Designing a minibinder against the mannose-specific EIIAB component

The target is the mannose-specific EIIAB component of a bacterial phosphotransferase system (PTS), from the Terrabacteria group; the sequence may cover just one domain.

Target sequence: MRKIVVASHSLLAQGFKDTLEFLTGKSDAVTAVCAYVNDNGEGLDAAVEAALSGTDEVVVLTDALGGSVNQRFSRFASDRIHVIAGVNLPLAMTVALARPDEKLDFDALVDEARQQIVYVNGASSAECEDDE

Starting binder, 76 residues: RSRKEAAAFFARQMRKLFEPRRVRAFLDELIEALESSGEEELKAILREFARRAERFIGQRRPLRFFFKQLDRIANQ

A model of the two together, with the target as the first chain:
């Protein structure tokens, strides 16, 4: 069994959860941890412990690399707990839709996710297609 | 909910993210095929439409990603 956690400063993680529910129709696909919403960070350590509790594999997708949310989860990185910073929607979708028994190649997943971040103005002008 | 139903739902929601009319019409055809077929036809339909999607050069990257996720749903 695999748990998927999206964790962020402010409501970004809730936005991912809501968007994944919009796309998949599943309300429990991910757990959202939203830090600094109703406190000045006091609840973060408890929220991290709750999100990581149990013996299931956990994939944690955080916002800013090196930020406090990423750092708190990274303390627990292990064979069971996988932490990825800098989440984008393609990464979150891929992890949420993976089968529970699928062995994830996290380096490959990160590479795929990074390829979905594109400076559109720099995209090739050689693509000639009338899609309209 | 069946795999086919989950795939059709995902396709409906993802269709909303594509703007070109020909791509949207293509995705409408996919959705209809998913809804009118049985579960055993699911993977064959997805393979055929994934192959056809390559014709949309300007949308190739997002369509490839989309069909990759549909394949994951089909293997749930």
């Amino acid at each position: 069994m695999r748990k998927i956690v999206v964790a962020s400063h402010s409501l970004l993680a809730q936005g991912f959860k809501d968007t994944l529910e919009f796309l998949t129709g599943k309300s429990d696909a991910v757990t959202a941890v939203c830090a600094y919403v109703n406190d000045n960070g006091e609840g973060l350590d408890a929220a991290v412990e709750a999100a990581l509790s149990g013996t299931d594999e956990v994939v944690v997708l955080t916002d800013a690399l090196g930020g406090s949310v990423n750092q708190r989860f990274s303390r627990f990185a292990s064979d069971r707990i996988h932490v990825i910073a800098g989440v984008n929607l393609p990464l979150a979708m891929t992890v949420a839709l993976a089968r529970p028994d699928e062995k994830l190649d996290f380096d490959a997943l990160v590479d795929e996710a990074r390829q979905q971040i594109v400076y559109v103005n720099g995209a090739s002008s050689a693509e000639c297609e009338d899609d309209e | 909910r069946s795999r086919k139903e989950a795939a059709a739902f995902f396709a409906r929601q993802m269709r909303k993210l594509f703007e070109p009319r020909r791509v949207r019409a293509f995705l409408d055809e996919l959705i209809e095929a998913l809804e009118s077929s049985g579960e055993e036809e699911l993977k064959a339909i997805l393979r055929e439409f994934a192959r056809r999607a390559e014709r949309f050069i300007g949308q190739r990257r997002p369509l490839r990603f989309f069909f990759k996720q549909l394949d994951r749903i089909a293997n749930q």

The target's site combines a hydrophobic surface around L23, M93 and L97 with an acidic stretch near the C-terminus, including E127, D130 and D131. The binder meets it mainly through helices 1 and 4. All structures and outcomes here are computed, and none is measured. Each trial is compared with the working design, the best so far, which changes only when mutations are carried forward.

Problem. Trial 1 makes R55S/F56L, at the end of helix 3 and in the following loop. What happens to binding?

Solution. The pair is predicted to be tolerated, and the working design stays. Neither arginine nor serine at binder position 55 holds a steady contact, and F56 only grazes target D131, so leucine probably has little to lose.

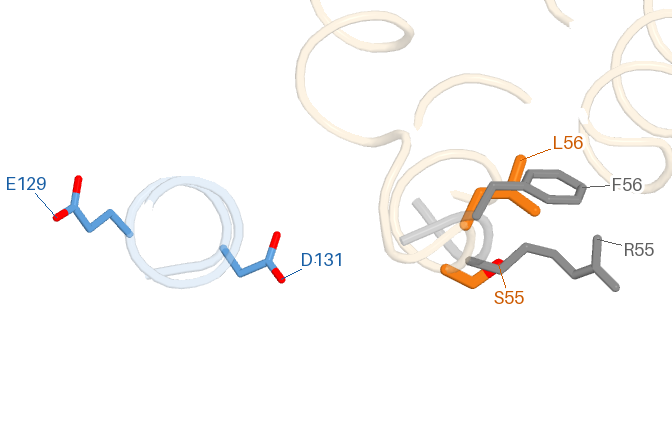
R55S/F56L near target E129 and D131, with old side chains gray, new ones orange and target residues blue. These views use one predicted model apiece and draw its polar contacts as dashes; some don't hold up in repeat predictions, and the text doesn't count them.

Problem. Trial 2 places I57R/G58Y/Q59N in helix 4. How does it fare?

Solution. It is predicted to boost binding and is carried forward. Where I57 only packed against target E127, R57 forms salt bridges with E127 and D130. Y58 adds a ring against target A123, E127 and C128, and N59 hydrogen-bonds to target D131, as does the backbone at all three positions. Positive charge and hydrogen-bond donors plausibly suit this acidic stretch, though no single mutation can take the credit.

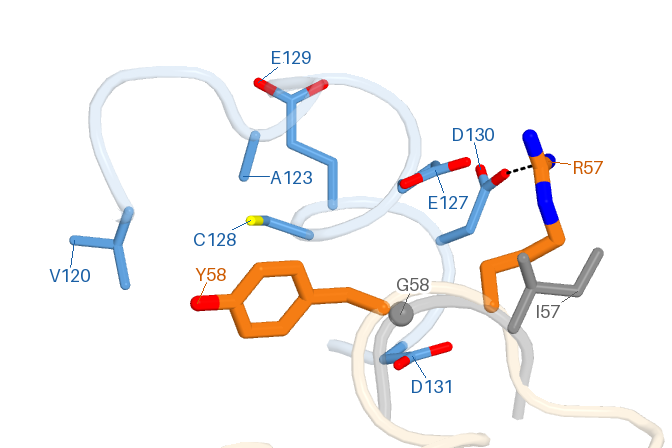
I57R and G58Y beside target A123, E127, C128, D130 and D131.

Problem. Trial 3 tries F10Y/L17M in helix 1. What is the effect?

Solution. Predicted binding is weaker. Y10 meets target L23, M93 and L97 as F10 did, and M17, like the leucine, hardly reaches target L23. These similar contacts leave the result unexplained, although a hydroxyl may be unwelcome on so nonpolar a surface.

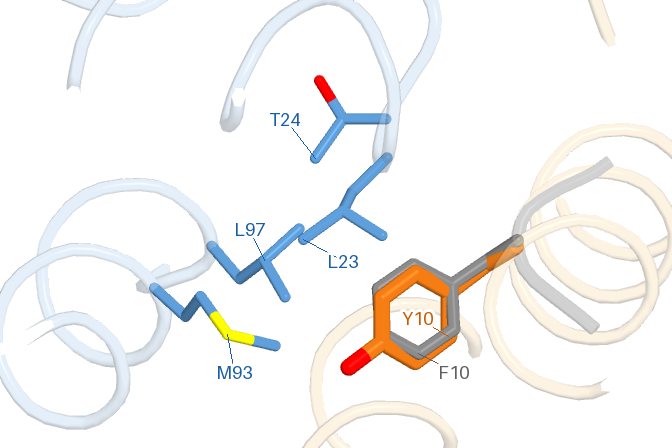
F10Y with target L23, M93 and L97.

Problem. Trial 4 combines L17F in helix 1 with R22Y in helix 2. Which way does binding move?

Solution. The variant is predicted to bind more weakly. F17 gains packing on target L23, but Y22 gives up the arginine's hydrogen bond to the target D130 backbone and its packing on D131 and E132. Binder P20 and R57 also lose contacts there, suggesting a loosened hold on the acidic tail.

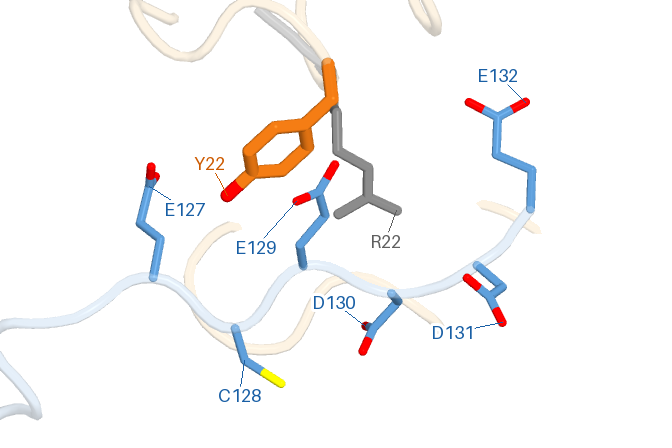
R22Y near target D130, D131 and E132.

Problem. What does trial 5, K16F/K68N in helices 1 and 4, do?

Solution. It is predicted to diminish binding. Binder position 16 only brushes target F22 with either side chain. Short, neutral N68 loses the lysine's salt bridge to target E112, a plausible cost with no new contact at position 16 to offset it.

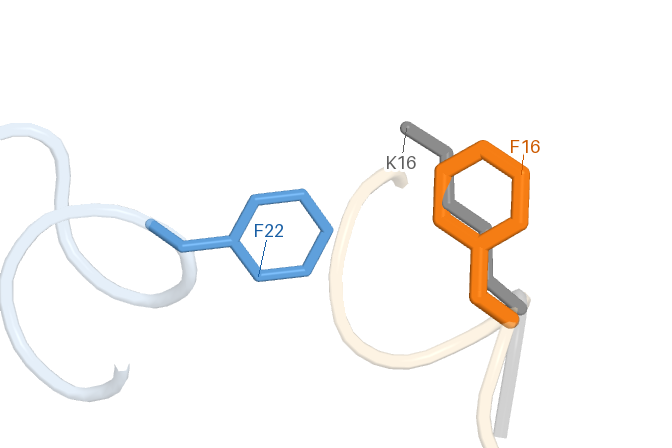
K16F beside target F22.

Problem. Trial 6 changes the binder's last residue, Q76R. What follows?

Solution. The mutation is predicted to be tolerated but is not kept. R76 retains the hydrogen bond to the target L97 backbone, adds one to the A98 backbone and packs on R99. It also brings positive charge close to target K26, which may cancel those gains.

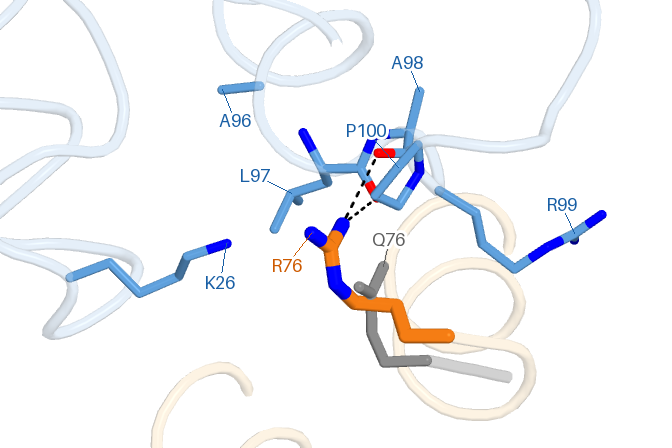
Q76R among target K26, L97, A98 and R99.

Problem. Trial 7 pairs R22K in helix 2 with F65W in helix 4. How does it compare?

Solution. Predicted binding is much weaker. K22 shifts its hydrogen bond from the backbone of target D130 to that of E132. W65 keeps the phenylalanine's packing on target P90, M93 and Q116 but loses E112, and binder R57 parts from target E127. The larger ring may push helix 4 out of place.

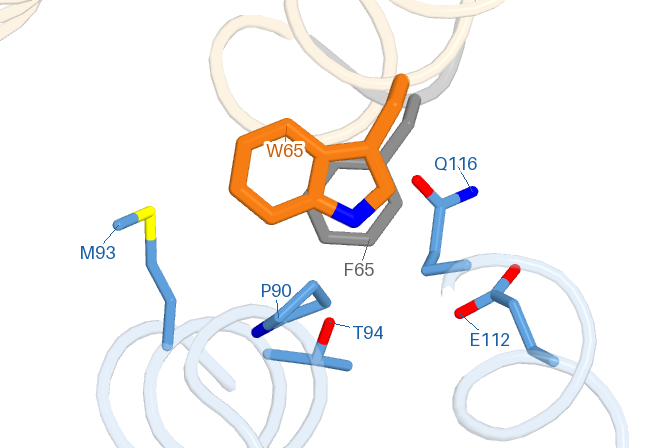
F65W with target P90, M93, E112 and Q116.

Problem. Trial 8 makes R22K/K68L. What is the outcome?

Solution. The pair is predicted to be damaging. Here K22 preserves the arginine's contacts with target D130, D131 and E132, whereas L68 cannot form the salt bridge to target E112. That loss, shared with trial 5, is the likelier cause. The milder result also casts suspicion on F65W in trial 7.

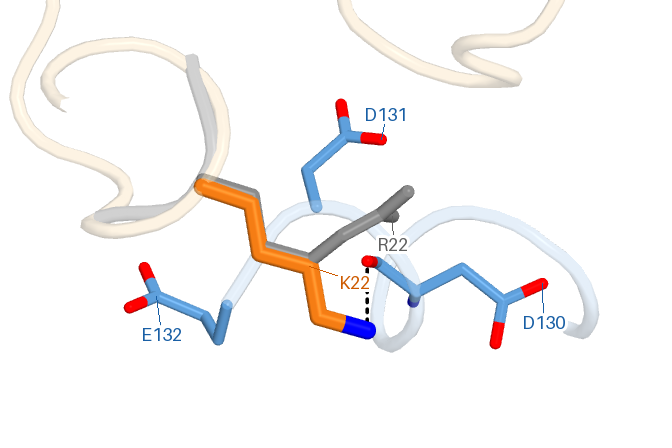
R22K beside target D130, D131 and E132.

Problem. Trial 9 introduces L17R/K68D/Q76A. How does the binder respond?

Solution. The set is predicted to be severely damaging. No reliable bound arrangement emerges, so explanations rest on the old contacts. R17 would put charge near hydrophobic target L23, D68 would face like-charged target E112, and A76 lacks the amide that bonded to the target L97 backbone.

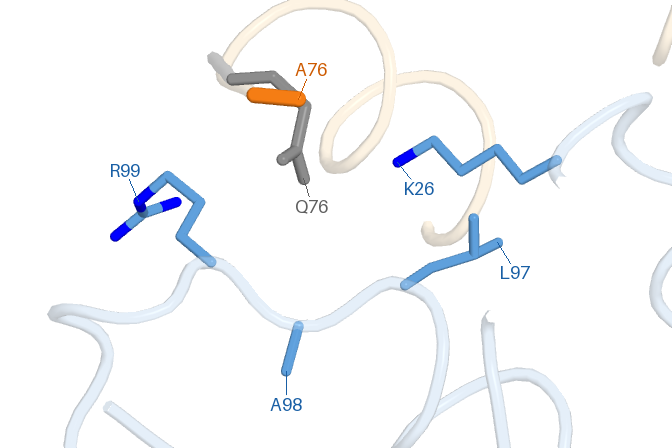
Q76A with target K26, L97, A98 and R99.

Problem. What comes of L17W/R57H/Q76W in trial 10?

Solution. This variant is predicted to bind more weakly. W17 gains packing on target L23 and L89, while W76 adds packing on target K26 and still bonds to the L97 backbone. H57 stays against target E127 and D130 but, being mostly uncharged, loses both salt bridges. That loss may outweigh the added packing.

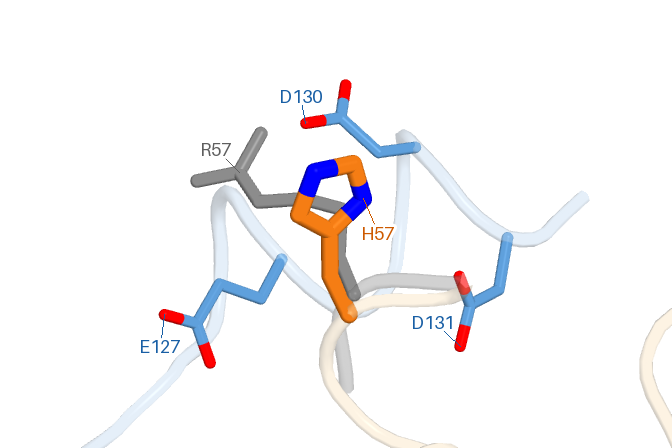
R57H beside target E127, D130 and D131.

Problem. Trial 11 makes F9W in helix 1. What does it do?

Solution. It is predicted to diminish binding. F9 lies across target L23, T24 and G25; W9 keeps the latter two but leaves L23. It hydrogen-bonds to the target F22 backbone, while binder Q13 loses its own bond there. The bigger ring seems to trade away good packing merely to replace an existing bond.

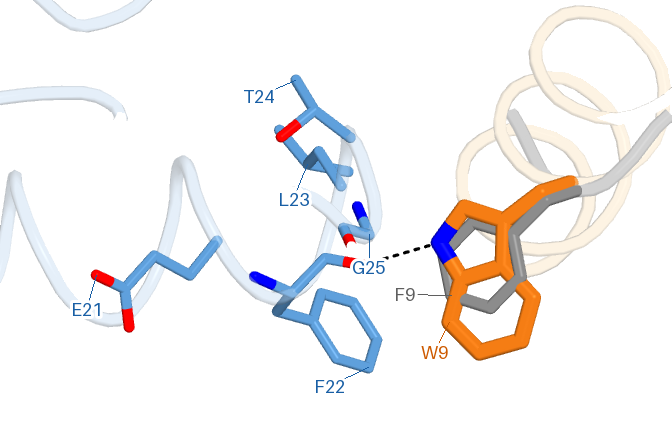
F9W with target F22, L23, T24 and G25.

Problem. Trial 12 tests Y58N in helix 4. What is the result?

Solution. Predicted binding is weaker. N58 keeps the backbone hydrogen bond to target D131 and touches C128, but loses the tyrosine's packing on target A123 and E127. Since this mutation stands alone, it suggests that the ring itself contributes.

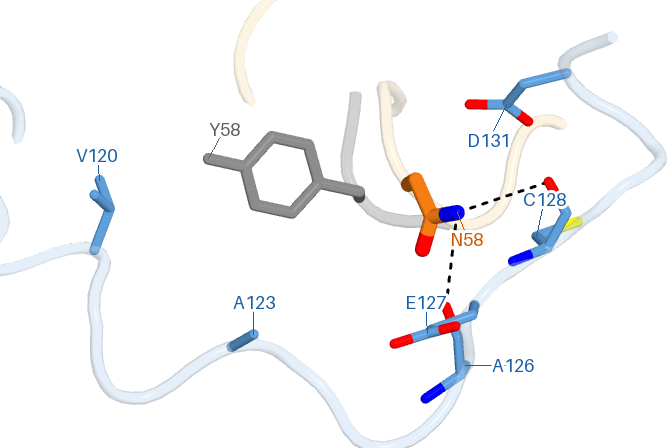
Y58N near target A123, E127, C128 and D131.

Problem. Trial 13 joins Q13Y in helix 1 with Q76E at the binder's end. How do they fare?

Solution. They are predicted to diminish binding sharply, leaving no trustworthy model of the complex. Both glutamines hydrogen-bonded to the target backbone, Q13 at F22 and Q76 at L97. Tyrosine may be too bulky for the first spot, and glutamate cannot donate a bond to a backbone carbonyl, but their effects cannot be separated.

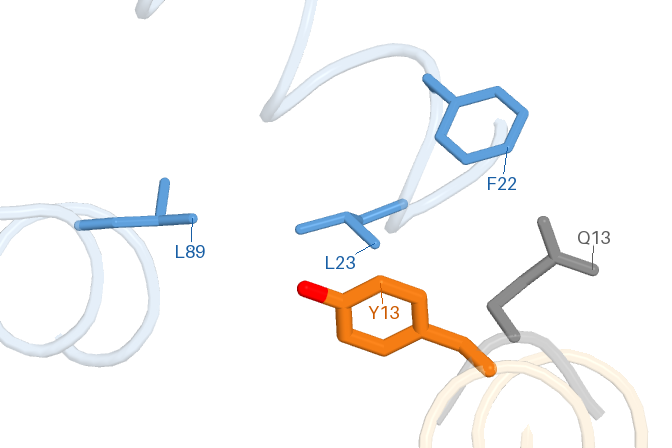
Q13Y with target F22, L23 and L89.

Problem. Trial 14 makes A6D/F66W, in helices 1 and 4. What happens?

Solution. The pair is predicted to be advantageous and joins the working design. Neither original residue had a steady target contact. Now D6 forms a salt bridge with target K26, and W66 reaches target L23 and M93. Matched charge and added hydrophobic cover apparently outweigh some packing lost by binder R57, Y58 and F65.

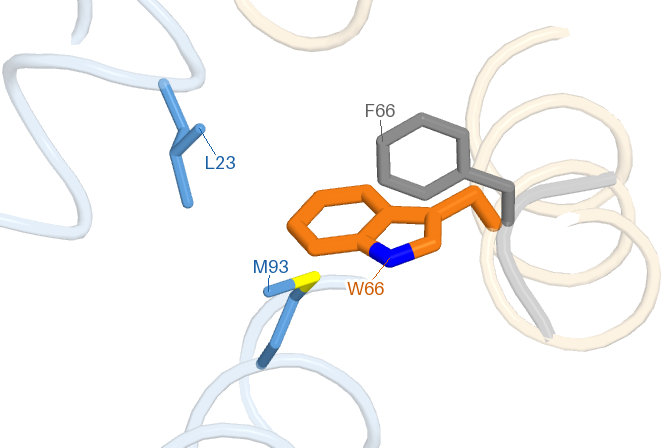
F66W with target L23 and M93.

Problem. How does D6S/R57K/N59L perform in trial 15?

Solution. It is predicted to be damaging. S6 loses the salt bridge to target K26, and L59 loses the asparagine's side-chain hydrogen bond to target D131. K57 keeps its backbone bond to D131 and gains contacts with target S125, C128 and E129, which seem not to repay those polar losses.

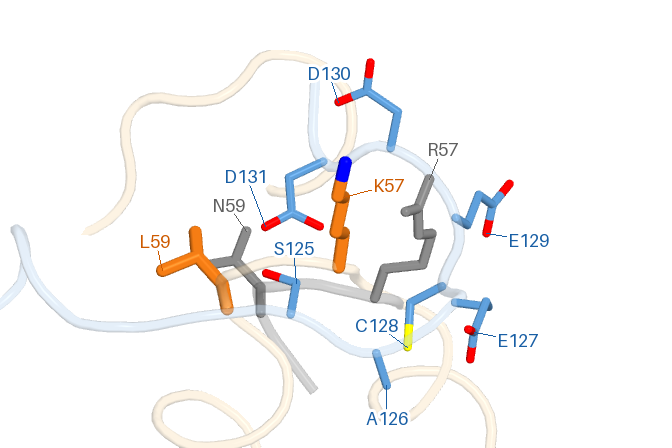
R57K and N59L near target S125, C128, E129 and D131.

Problem. Trial 16 makes L17F alone. What is its effect?

Solution. The variant is predicted to bind more tightly, and F17 is carried forward. Leucine scarcely reached target L23, whereas the longer aromatic side chain packs against it, plausibly filling out the hydrophobic interface. This points to R22Y as the liability in trial 4, although the working design has changed since then.

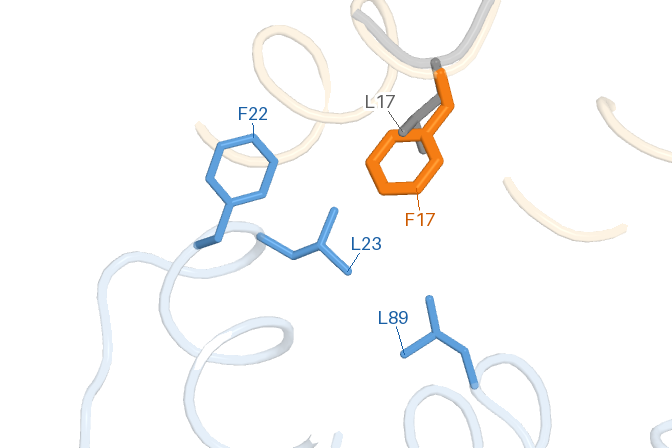
L17F with target F22, L23 and L89.

Problem. Trial 17 tries D6N/R22H. Where does that leave binding?

Solution. Predicted binding is weaker. N6 resembles aspartate in shape but lacks its charge, and the salt bridge to target K26 disappears. H22 loses the arginine's bond to the target D130 backbone and only skims the tail, while binder P20 loses its packing there, as in trial 4. Either mutation could be responsible.

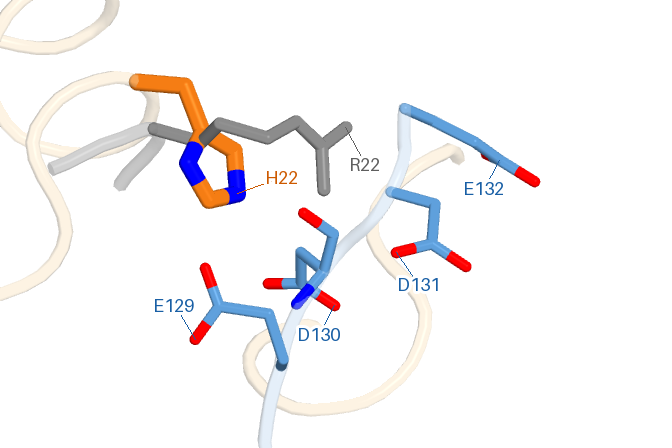
R22H near target E129, D130, D131 and E132.

Problem. Trial 18 places Y58N/Q69T/R72S along helix 4. What follows?

Solution. The set is predicted to be strongly damaging. N58 loses packing on target E127 and C128, T69 loses the hydrogen bond to target T94, and S72 loses the salt bridge to target E102. Binder F10 and I73 also come away from target L97. Shorter side chains appear to weaken several anchors at once.

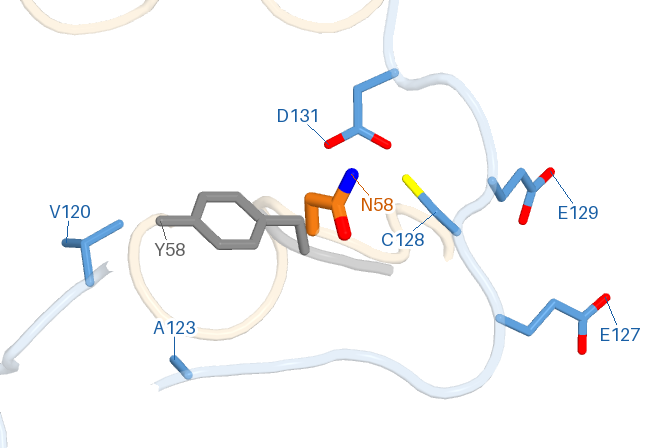
Y58N with target E127, C128 and D131.

Problem. What does R1H/Q13L/Y58W do in trial 19?

Solution. It is predicted to bind far more weakly, and no dependable binding pose is found. Previously, R1 hydrogen-bonded to the backbone of target T24, Q13 bonded to that of F22, and Y58 packed on target E127 and C128. Leucine cannot supply the glutamine's bond, a possible link to trial 13, but the other mutations may matter too.

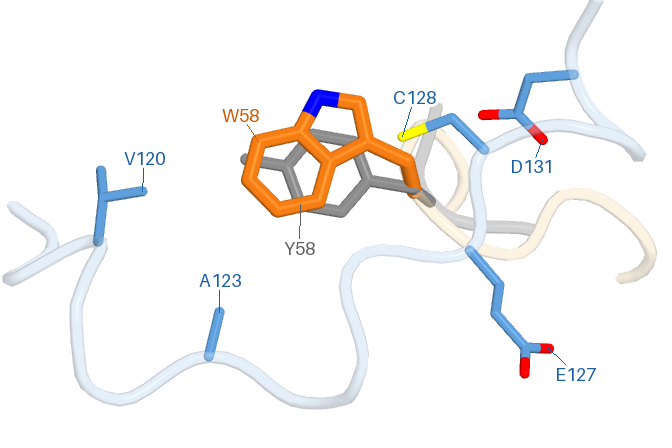
Y58W near target E127, C128 and D131.

The best design overall comes from trial 16 and carries A6D/L17F/I57R/G58Y/Q59N/F66W. Its interface is modelled with confidence, and its predicted binding is much stronger than that of the starting binder.

Final sequence: RSRKEDAAFFARQMRKFFEPRRVRAFLDELIEALESSGEEELKAILREFARRAERFRYNRRPLRFWFKQLDRIANQ

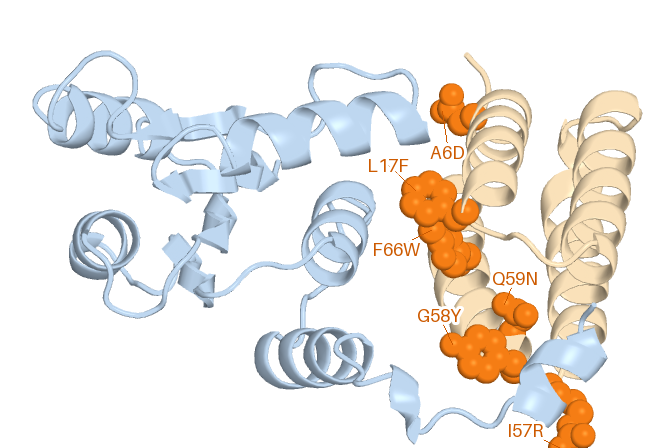
The final complex, with the target pale blue, the binder pale orange and side chains that differ from the start as orange spheres.

The predictions favor a hydrophobic center over target L23, P90, M93 and L97, supplied by phenylalanines at binder positions 9, 10, 17 and 65, tryptophan at 66 and isoleucine at 73. Extra bulk appears useful where the old residue falls short of the target, as at 17 and 66, but variants enlarging rings already in contact, at 9, 10 and 65, are predicted to bind more weakly.

Along the target's acidic tail, they favor binder arginines at 22 and 57, tyrosine at 58 and a hydrogen-bonding asparagine at 59. Elsewhere they favor binder D6 opposite target K26, R72 opposite target E102, and glutamines at 13 and 69 for the target F22 backbone and T94. Binder K68 also seems worth keeping, although its salt bridge to target E112 is not among the final contacts. Much of this evidence comes from combined mutations, but the pattern argues against removing paired charges, shortening hydrogen-bonding side chains or placing charge against the hydrophobic center.